Client: The target is a DUF551 domain-containing protein from Lachnospiraceae, possibly just one domain of it: MIECMRTVARKPEFGQWIPVSERFPDPETEVLILARRKYRSGGQADIITTAMYENGEMSERDSCWNWVDIEGEWDEENECYIIPKGWWENKHYNPDDVYNNPIDDEVIAWMPLPEPYRE

The starting design is a 90-residue minibinder: GIRFIVVIKIEGDLLIARLLIPQSVPRPERPPRTLELPLSEFSSEEEAVRAAAEYFLREVSESQKRRLEIASIVFNPRDDAYVVTIRRVR

Predicted complex (target, then binder):
Amino acid sequence: MIECMRTVARKPEFGQWIPVSERFPDPETEVLILARRKYRSGGQADIITTAMYENGEMSERDSCWNWVDIEGEWDEENECYIIPKGWWENKHYNPDDVYNNPIDDEVIAWMPLPEPYRE
Amino acid sequence: GIRFIVVIKIEGDLLIARLLIPQSVPRPERPPRTLELPLSEFSSEEEAVRAAAEYFLREVSESQKRRLEIASIVFNPRDDAYVVTIRRVR
């Protein structure tokens, strides 16, 4: 009997960067990103933060994040906004508040978040 | 307390400001969200940043129907941006 050989796709693991040029994360999945920040002084830095990619098709109502008054396309039928395409972070500019912040830096790669610590 | 944030970046001659509304605010009447100012129209970058901060102070105060104040304007070198904090007057 001749066995059919198949290449089994590996699931991404924490610690393995996935270039955005290869694929984006699953929808509504918060990940670590590596982004390139260009400074007006001419320098560059890589930044690492958590973010979520939006493909331009997710309703603010259906998302796993809380969205406040975003500038998106209005979906007349569902009476809600469609989240603009791009990378987003939930940013804390202060201890009490969270903000939907679009990431303007060039996102190069991503990886899954580690599993939570368990006791 | 509720704090509104204005993020101000400078790209060439252009000051670009974006208002961020905290997730804890109920759906407010929509204030303007962005502002672009040519730096060449100001005597200094500091003056342009102040002008952008005052613009959003007025717009958010009107949309919230509350007296607000600029609590701080701080340059964040990691973000290469000024961060303006706007809060309620006590």

What is the site like?

Consultant: The target presents an aromatic patch at Y93 and Y99, an acidic stretch around E60, D69 and E71, and basic residues R37, R40 and K91. The binder meets them mainly with strands and loops. All structures and outcomes here are computed predictions, not assay measurements. Each design makes replacements in the template, meaning the best binder so far.

Client: What happens with R3E and E45Q?

Consultant: The predicted effect is negative. Binder loop residue 3 loses its salt bridge to target D96, though it hydrogen-bonds to N94. On the helix, Q45 reduces a salt bridge with target R40 to a hydrogen bond. Either lost charge pair could be responsible.

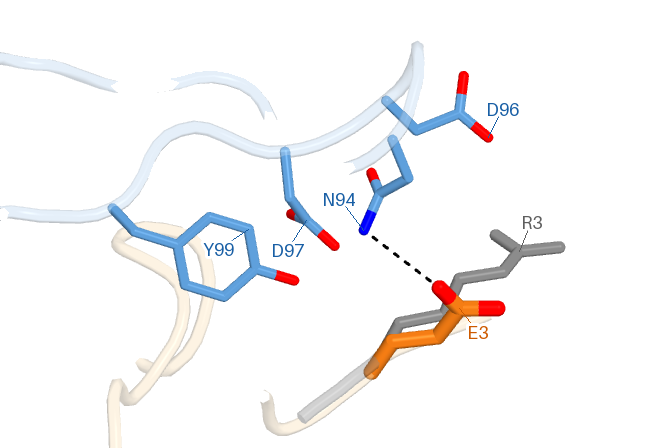
R3E near target N94, D96, D97 and Y99, with the old side chain gray, the new one orange and target residues blue. Only one of the repeated predictions is pictured each time, with dashes for its possible hydrogen bonds; some don't hold up in repeat predictions, and the text doesn't count them.

Client: And Q23M with V25A?

Consultant: The predicted effect is neutral, so the template stays. In the binder's loop, methionine gives up hydrogen bonds to target N66 and N90 but still lies against N66, V68 and V98, keeping the backbone bond to V98. Its similar length may compensate. Binder V25 only grazes the target to begin with.

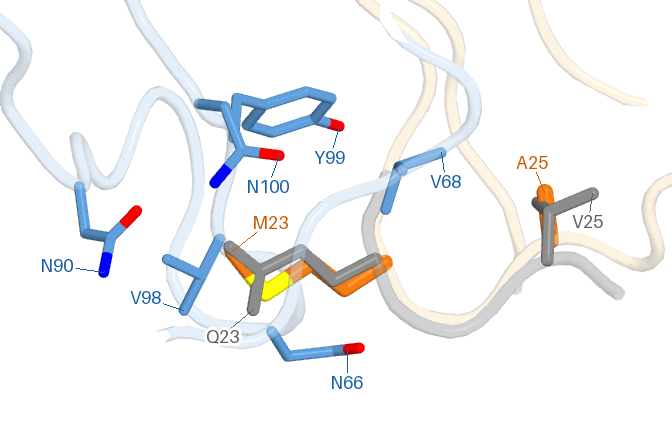
Q23M and V25A near target N66, V68, N90 and V98.

Client: How about I10N and R78M?

Consultant: This design underperforms in silico. Binder N10 still rests against target R40, and M78 keeps the backbone hydrogen bonds to R37 and Y39. The contacts leave the decline unexplained.

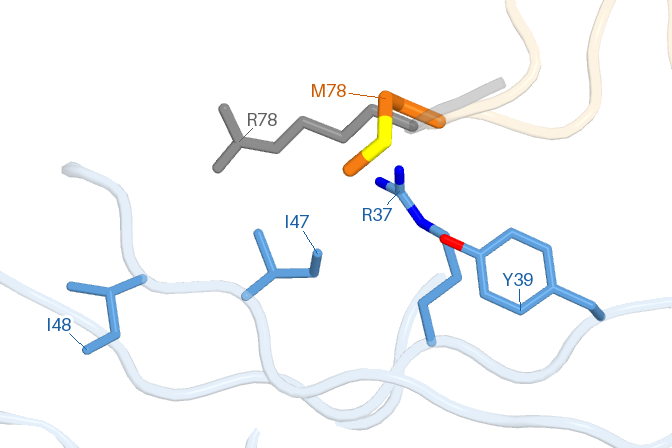
R78M near target R37 and Y39.

Client: What do R33G and D80L do?

Consultant: The predicted effect is strongly negative. Glycine strips the binder's loop of its salt bridge and hydrogen bond to target D69. Leucine at strand position 80 touches target R37 and Y39 but cannot hydrogen-bond to the R40 backbone, and neighboring binder residues lose polar contacts too. Both changes plausibly hurt.

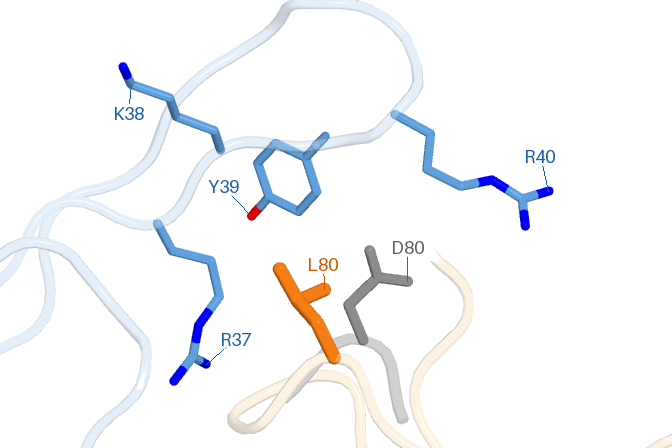
D80L near target R37, Y39 and R40.

Client: What about Q64Y with D79E?

Consultant: It outperforms the template in silico and takes its place. Binder helix position 64 has no lasting target contact either way. In the loop, the longer E79 keeps the salt bridge to target K91 and drops the one to R37. These contacts don't account for the gain.

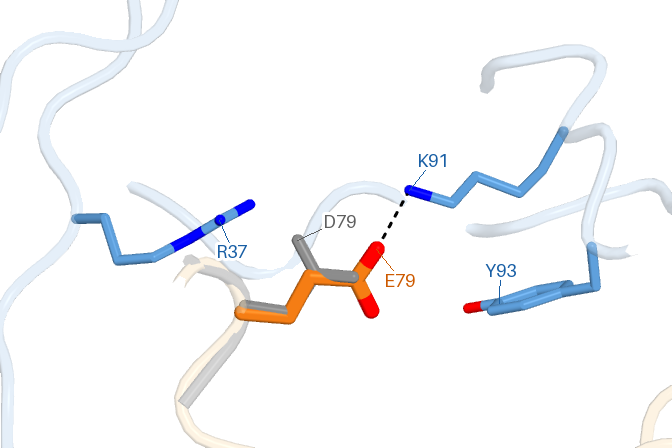
D79E near target R37 and K91.

Client: How do R3K and I21V fare?

Consultant: The predicted effect is positive, and both are carried forward. Binder K3 adds a backbone hydrogen bond to target D97 alongside the one to Y99, though the D96 salt bridge is absent in this model. The smaller V21 still meets target V68 and D69, and binder R33 now touches I70. The loops may simply settle better.

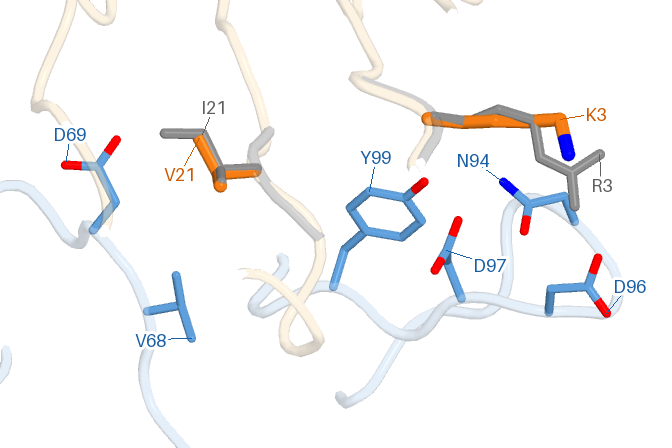
R3K and I21V near target V68, D69, D97 and Y99.

Client: And R27E with R33K?

Consultant: This pair outperforms in silico, giving a new template. Binder position 27 has no consistent target contact in either version. K33 keeps arginine's salt bridge and hydrogen bond to target D69, while binder R30 gains a backbone bond to D69. That may help, but other contacts fade, so the cause is uncertain.

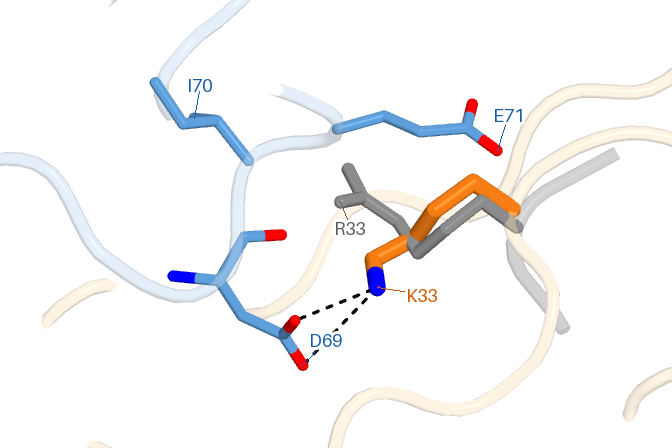
R33K near target D69, I70 and E71.

Client: What comes of R30V and V83G?

Consultant: The design underperforms badly in silico. In the template, binder R30 reaches from its loop to form salt bridges with target E60 and D69 and hydrogen bonds with I70 and Y81. Short, uncharged valine keeps none of this. Glycine at strand position 83 also gives up contact with target Y93.

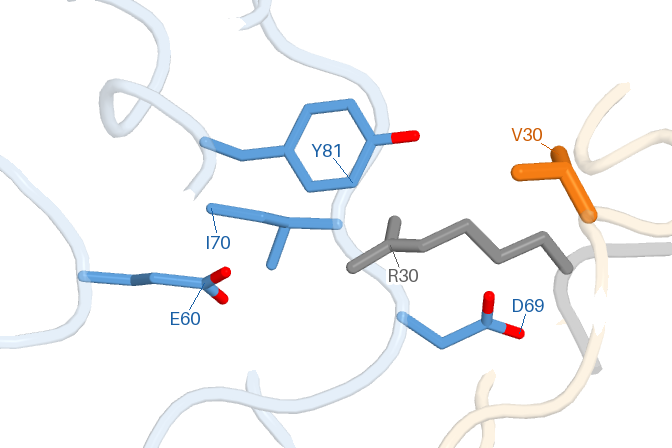
R30V near target E60, D69, I70 and Y81.

Client: What about I5K and R18Y, both on strands?

Consultant: Their predicted effect is large and negative. Binder K5 still lies on target Y93 and Y99, but brings a charge to a patch that probably prefers isoleucine's hydrocarbon. Y18 stays against target P102 and hydrogen-bonds to N101, yet forfeits arginine's salt bridge to D104.

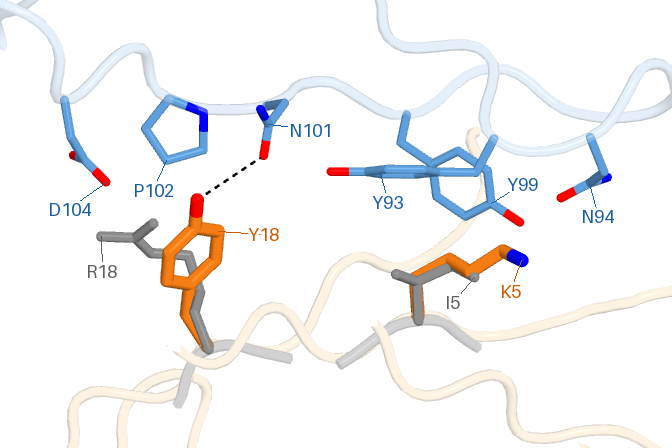
I5K and R18Y near target Y93, Y99, P102 and D104.

Client: And L20M with K33Q?

Consultant: In silico, it underperforms. Binder strand residue 20 keeps target Y99 but trades Y93 for N101 and P102. Q33 still hydrogen-bonds to the target's D69 backbone, without the salt bridge. Thinner cover of Y93 and the missing charge are both plausible costs.

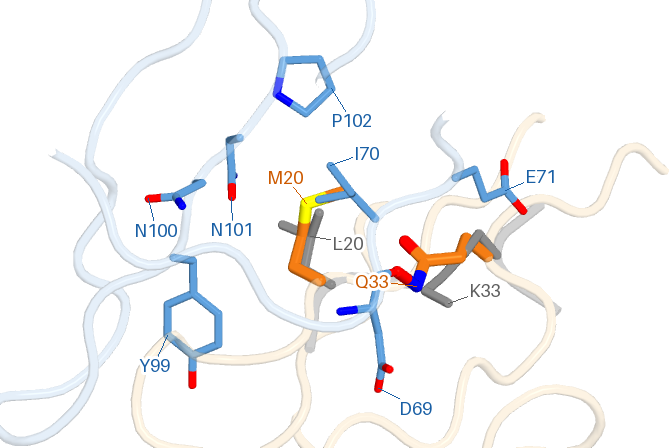
L20M and K33Q near target D69, E71, Y99 and P102.

Client: How does Q23E do with K33L?

Consultant: The predicted effect is sharply negative. Binder E23 loses glutamine's whole network around target N66, N90, V98 and N100, and only brushes V68. L33 lets go of target D69, as binder P28 and R30 partly do. Adding an acid and removing a base probably suits this acidic region poorly.

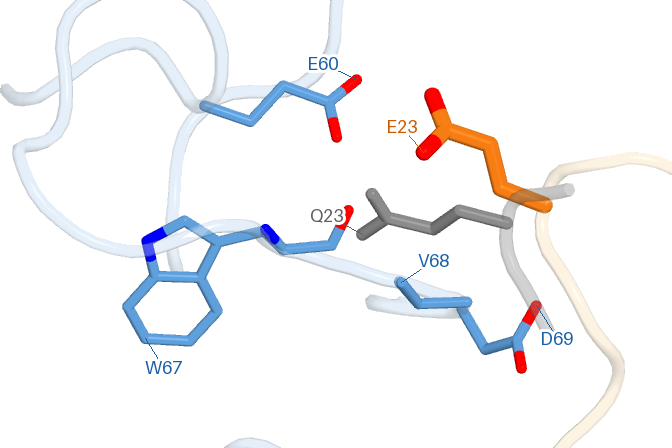
Q23E near target E60, W67, V68 and D69, with the old binder overlaid on the new pose.

Client: What happens with P22I and E79Q?

Consultant: It underperforms by a wide margin in silico, and no reliable binding arrangement emerges. In the template, binder P22 sits against target D97 and Y99, and E79 pairs with K91. Losing proline's rigidity or that charge might matter, but the new contacts cannot be read.

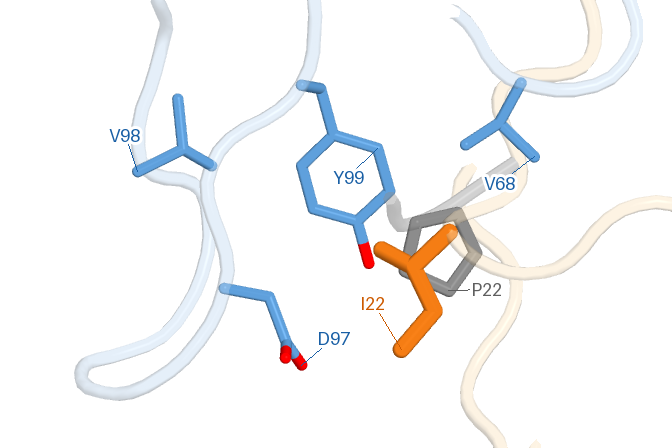
P22I near target D97, V98 and Y99.

Client: And I5E with V21F?

Consultant: A strongly negative effect is predicted. Binder E5 stays on target Y93 and Y99 and hydrogen-bonds to N94, but like lysine it puts charge on the aromatic patch. F21 still touches target D69, while binder R30 loses hydrogen bonds to D69 and I70, perhaps because the bulky ring displaces the loop.

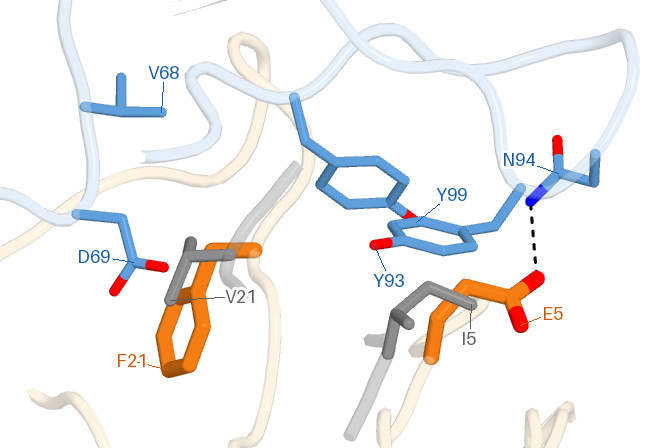
I5E and V21F near target D69, Y93, N94 and Y99.

Client: What about R30V paired with P77F?

Consultant: This design falls far behind, underperforming the template in silico. Binder V30 again loses the network with target E60, D69, I70 and Y81, while position 77 only skims target Y39 either way. Large declines with different partners point to R30, though it is never replaced alone.

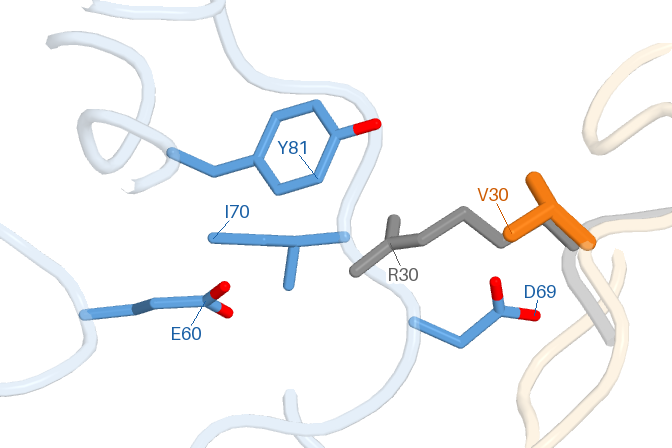
R30V beside target E60, D69, I70 and Y81.

Client: How do P31R and E45D fare?

Consultant: Their predicted effect is negative. Binder R31 merely grazes target D69 and E71, and the shorter D45 keeps the salt bridge to R40. Binder R30 loses its backbone bond to target D69, and S24 its bond to D97, so proline may be helping to shape the loop.

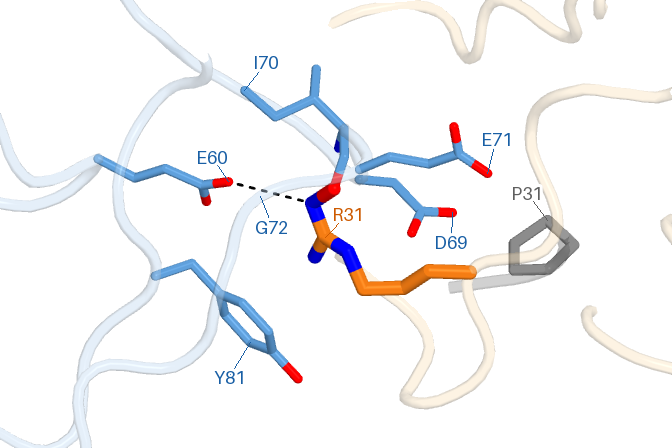
P31R near target D69 and E71, with the old binder overlaid on the new pose.

Client: And L20V with K33I?

Consultant: They underperform heavily in silico. Binder V20 reaches target Y99 but no longer Y93. I33 lies against target D69 and E71 with neither lysine's salt bridge nor its hydrogen bond, suggesting that hydrocarbon contact is not enough there.

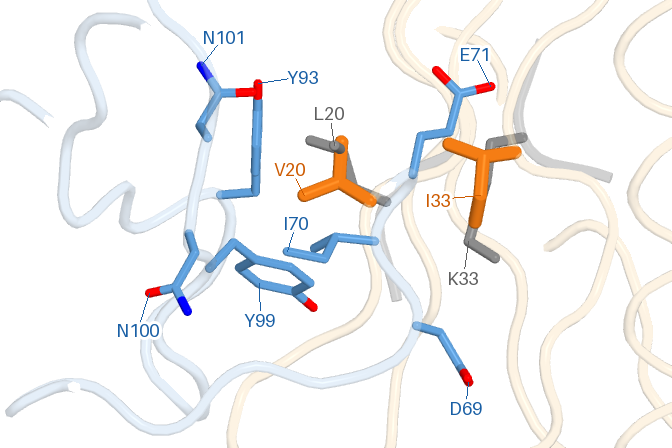
K33I and L20V near target D69, E71, Y93 and Y99.

Client: What do K3V and E79D do?

Consultant: In silico the design is about level, and the template stands. Binder V3 keeps the backbone bond to target Y99 but loses the D97 bond and the template's salt bridge to D96. D79 pairs with target R37 as well as K91. The changes may offset each other, or both positions may be tolerant.

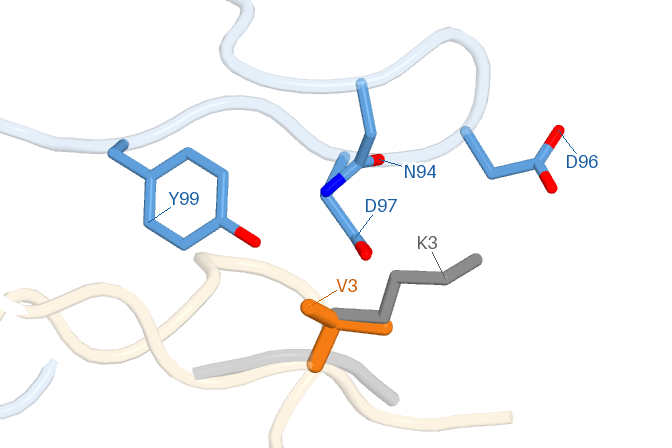
K3V near target D96, D97 and Y99.

Client: What about Q23S and P28N?

Consultant: The predicted effect is markedly negative. Binder S23 hydrogen-bonds to target V98 but no longer reaches N66, V68, N90 or N100. N28 loses proline's contact with target D69, and binder R30 its backbone bond there. Since methionine is tolerated at 23, lost reach may matter, as may a floppier loop.

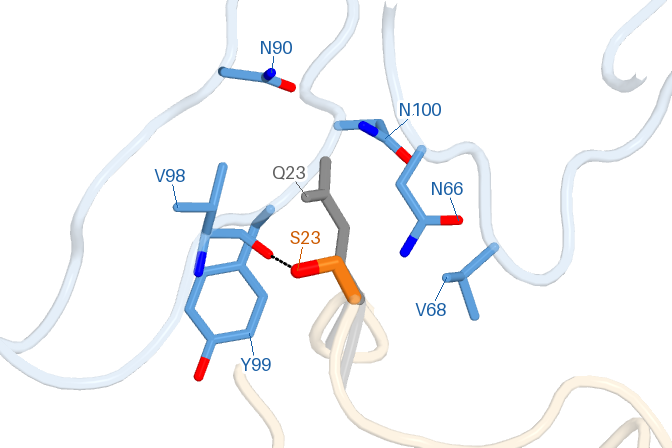
Q23S near target N66, V68, N90, V98 and N100.

Client: Which design is best overall?

Consultant: The template carrying R3K, I21V, R27E, R33K, Q64Y and D79E. It far outperforms the start in silico, with a confidently predicted interface. Its sequence is: GIKFIVVIKIEGDLLIARLLVPQSVPEPERPPKTLELPLSEFSSEEEAVRAAAEYFLREVSESYKRRLEIASIVFNPREDAYVVTIRRVR

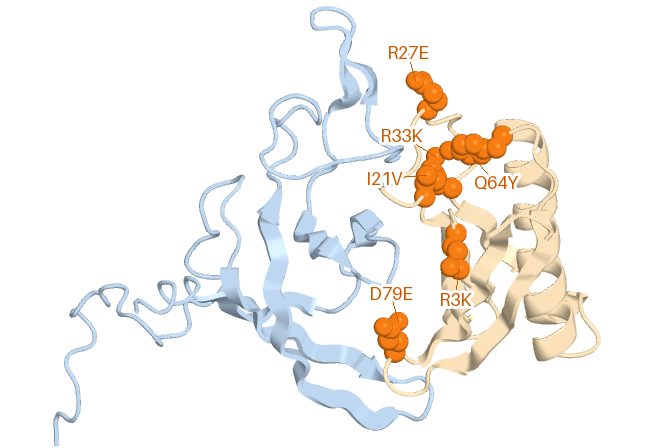
The final complex, with the target pale blue, the binder pale orange and side chains that differ from the start as orange spheres.

Client: So what does this target want from a binder?

Consultant: Replacements come in pairs, so single-position preferences are inferences. The predictions favor long, positive side chains facing the target's acids: binder R30 at E60 and D69, lysine or arginine at 33 by D69, and R18 at D104. They favor hydrophobic cover of target Y93 and Y99 from binder I5, V7, L20, P22 and V83. Binder position 23 suits a long, neutral side chain, glutamine or methionine, against target N66, V68 and V98. Opposite target R40 and K91, the favored designs keep acids at binder 45, 79 and 80.

Binder position 3 appears more forgiving, taking arginine, lysine or valine. The predictions argue against charge at 5, bulk at 21, an acidic or short residue at 23, uncharged residues at 30 or 33, and replacing the loop prolines at 22, 28 and 31.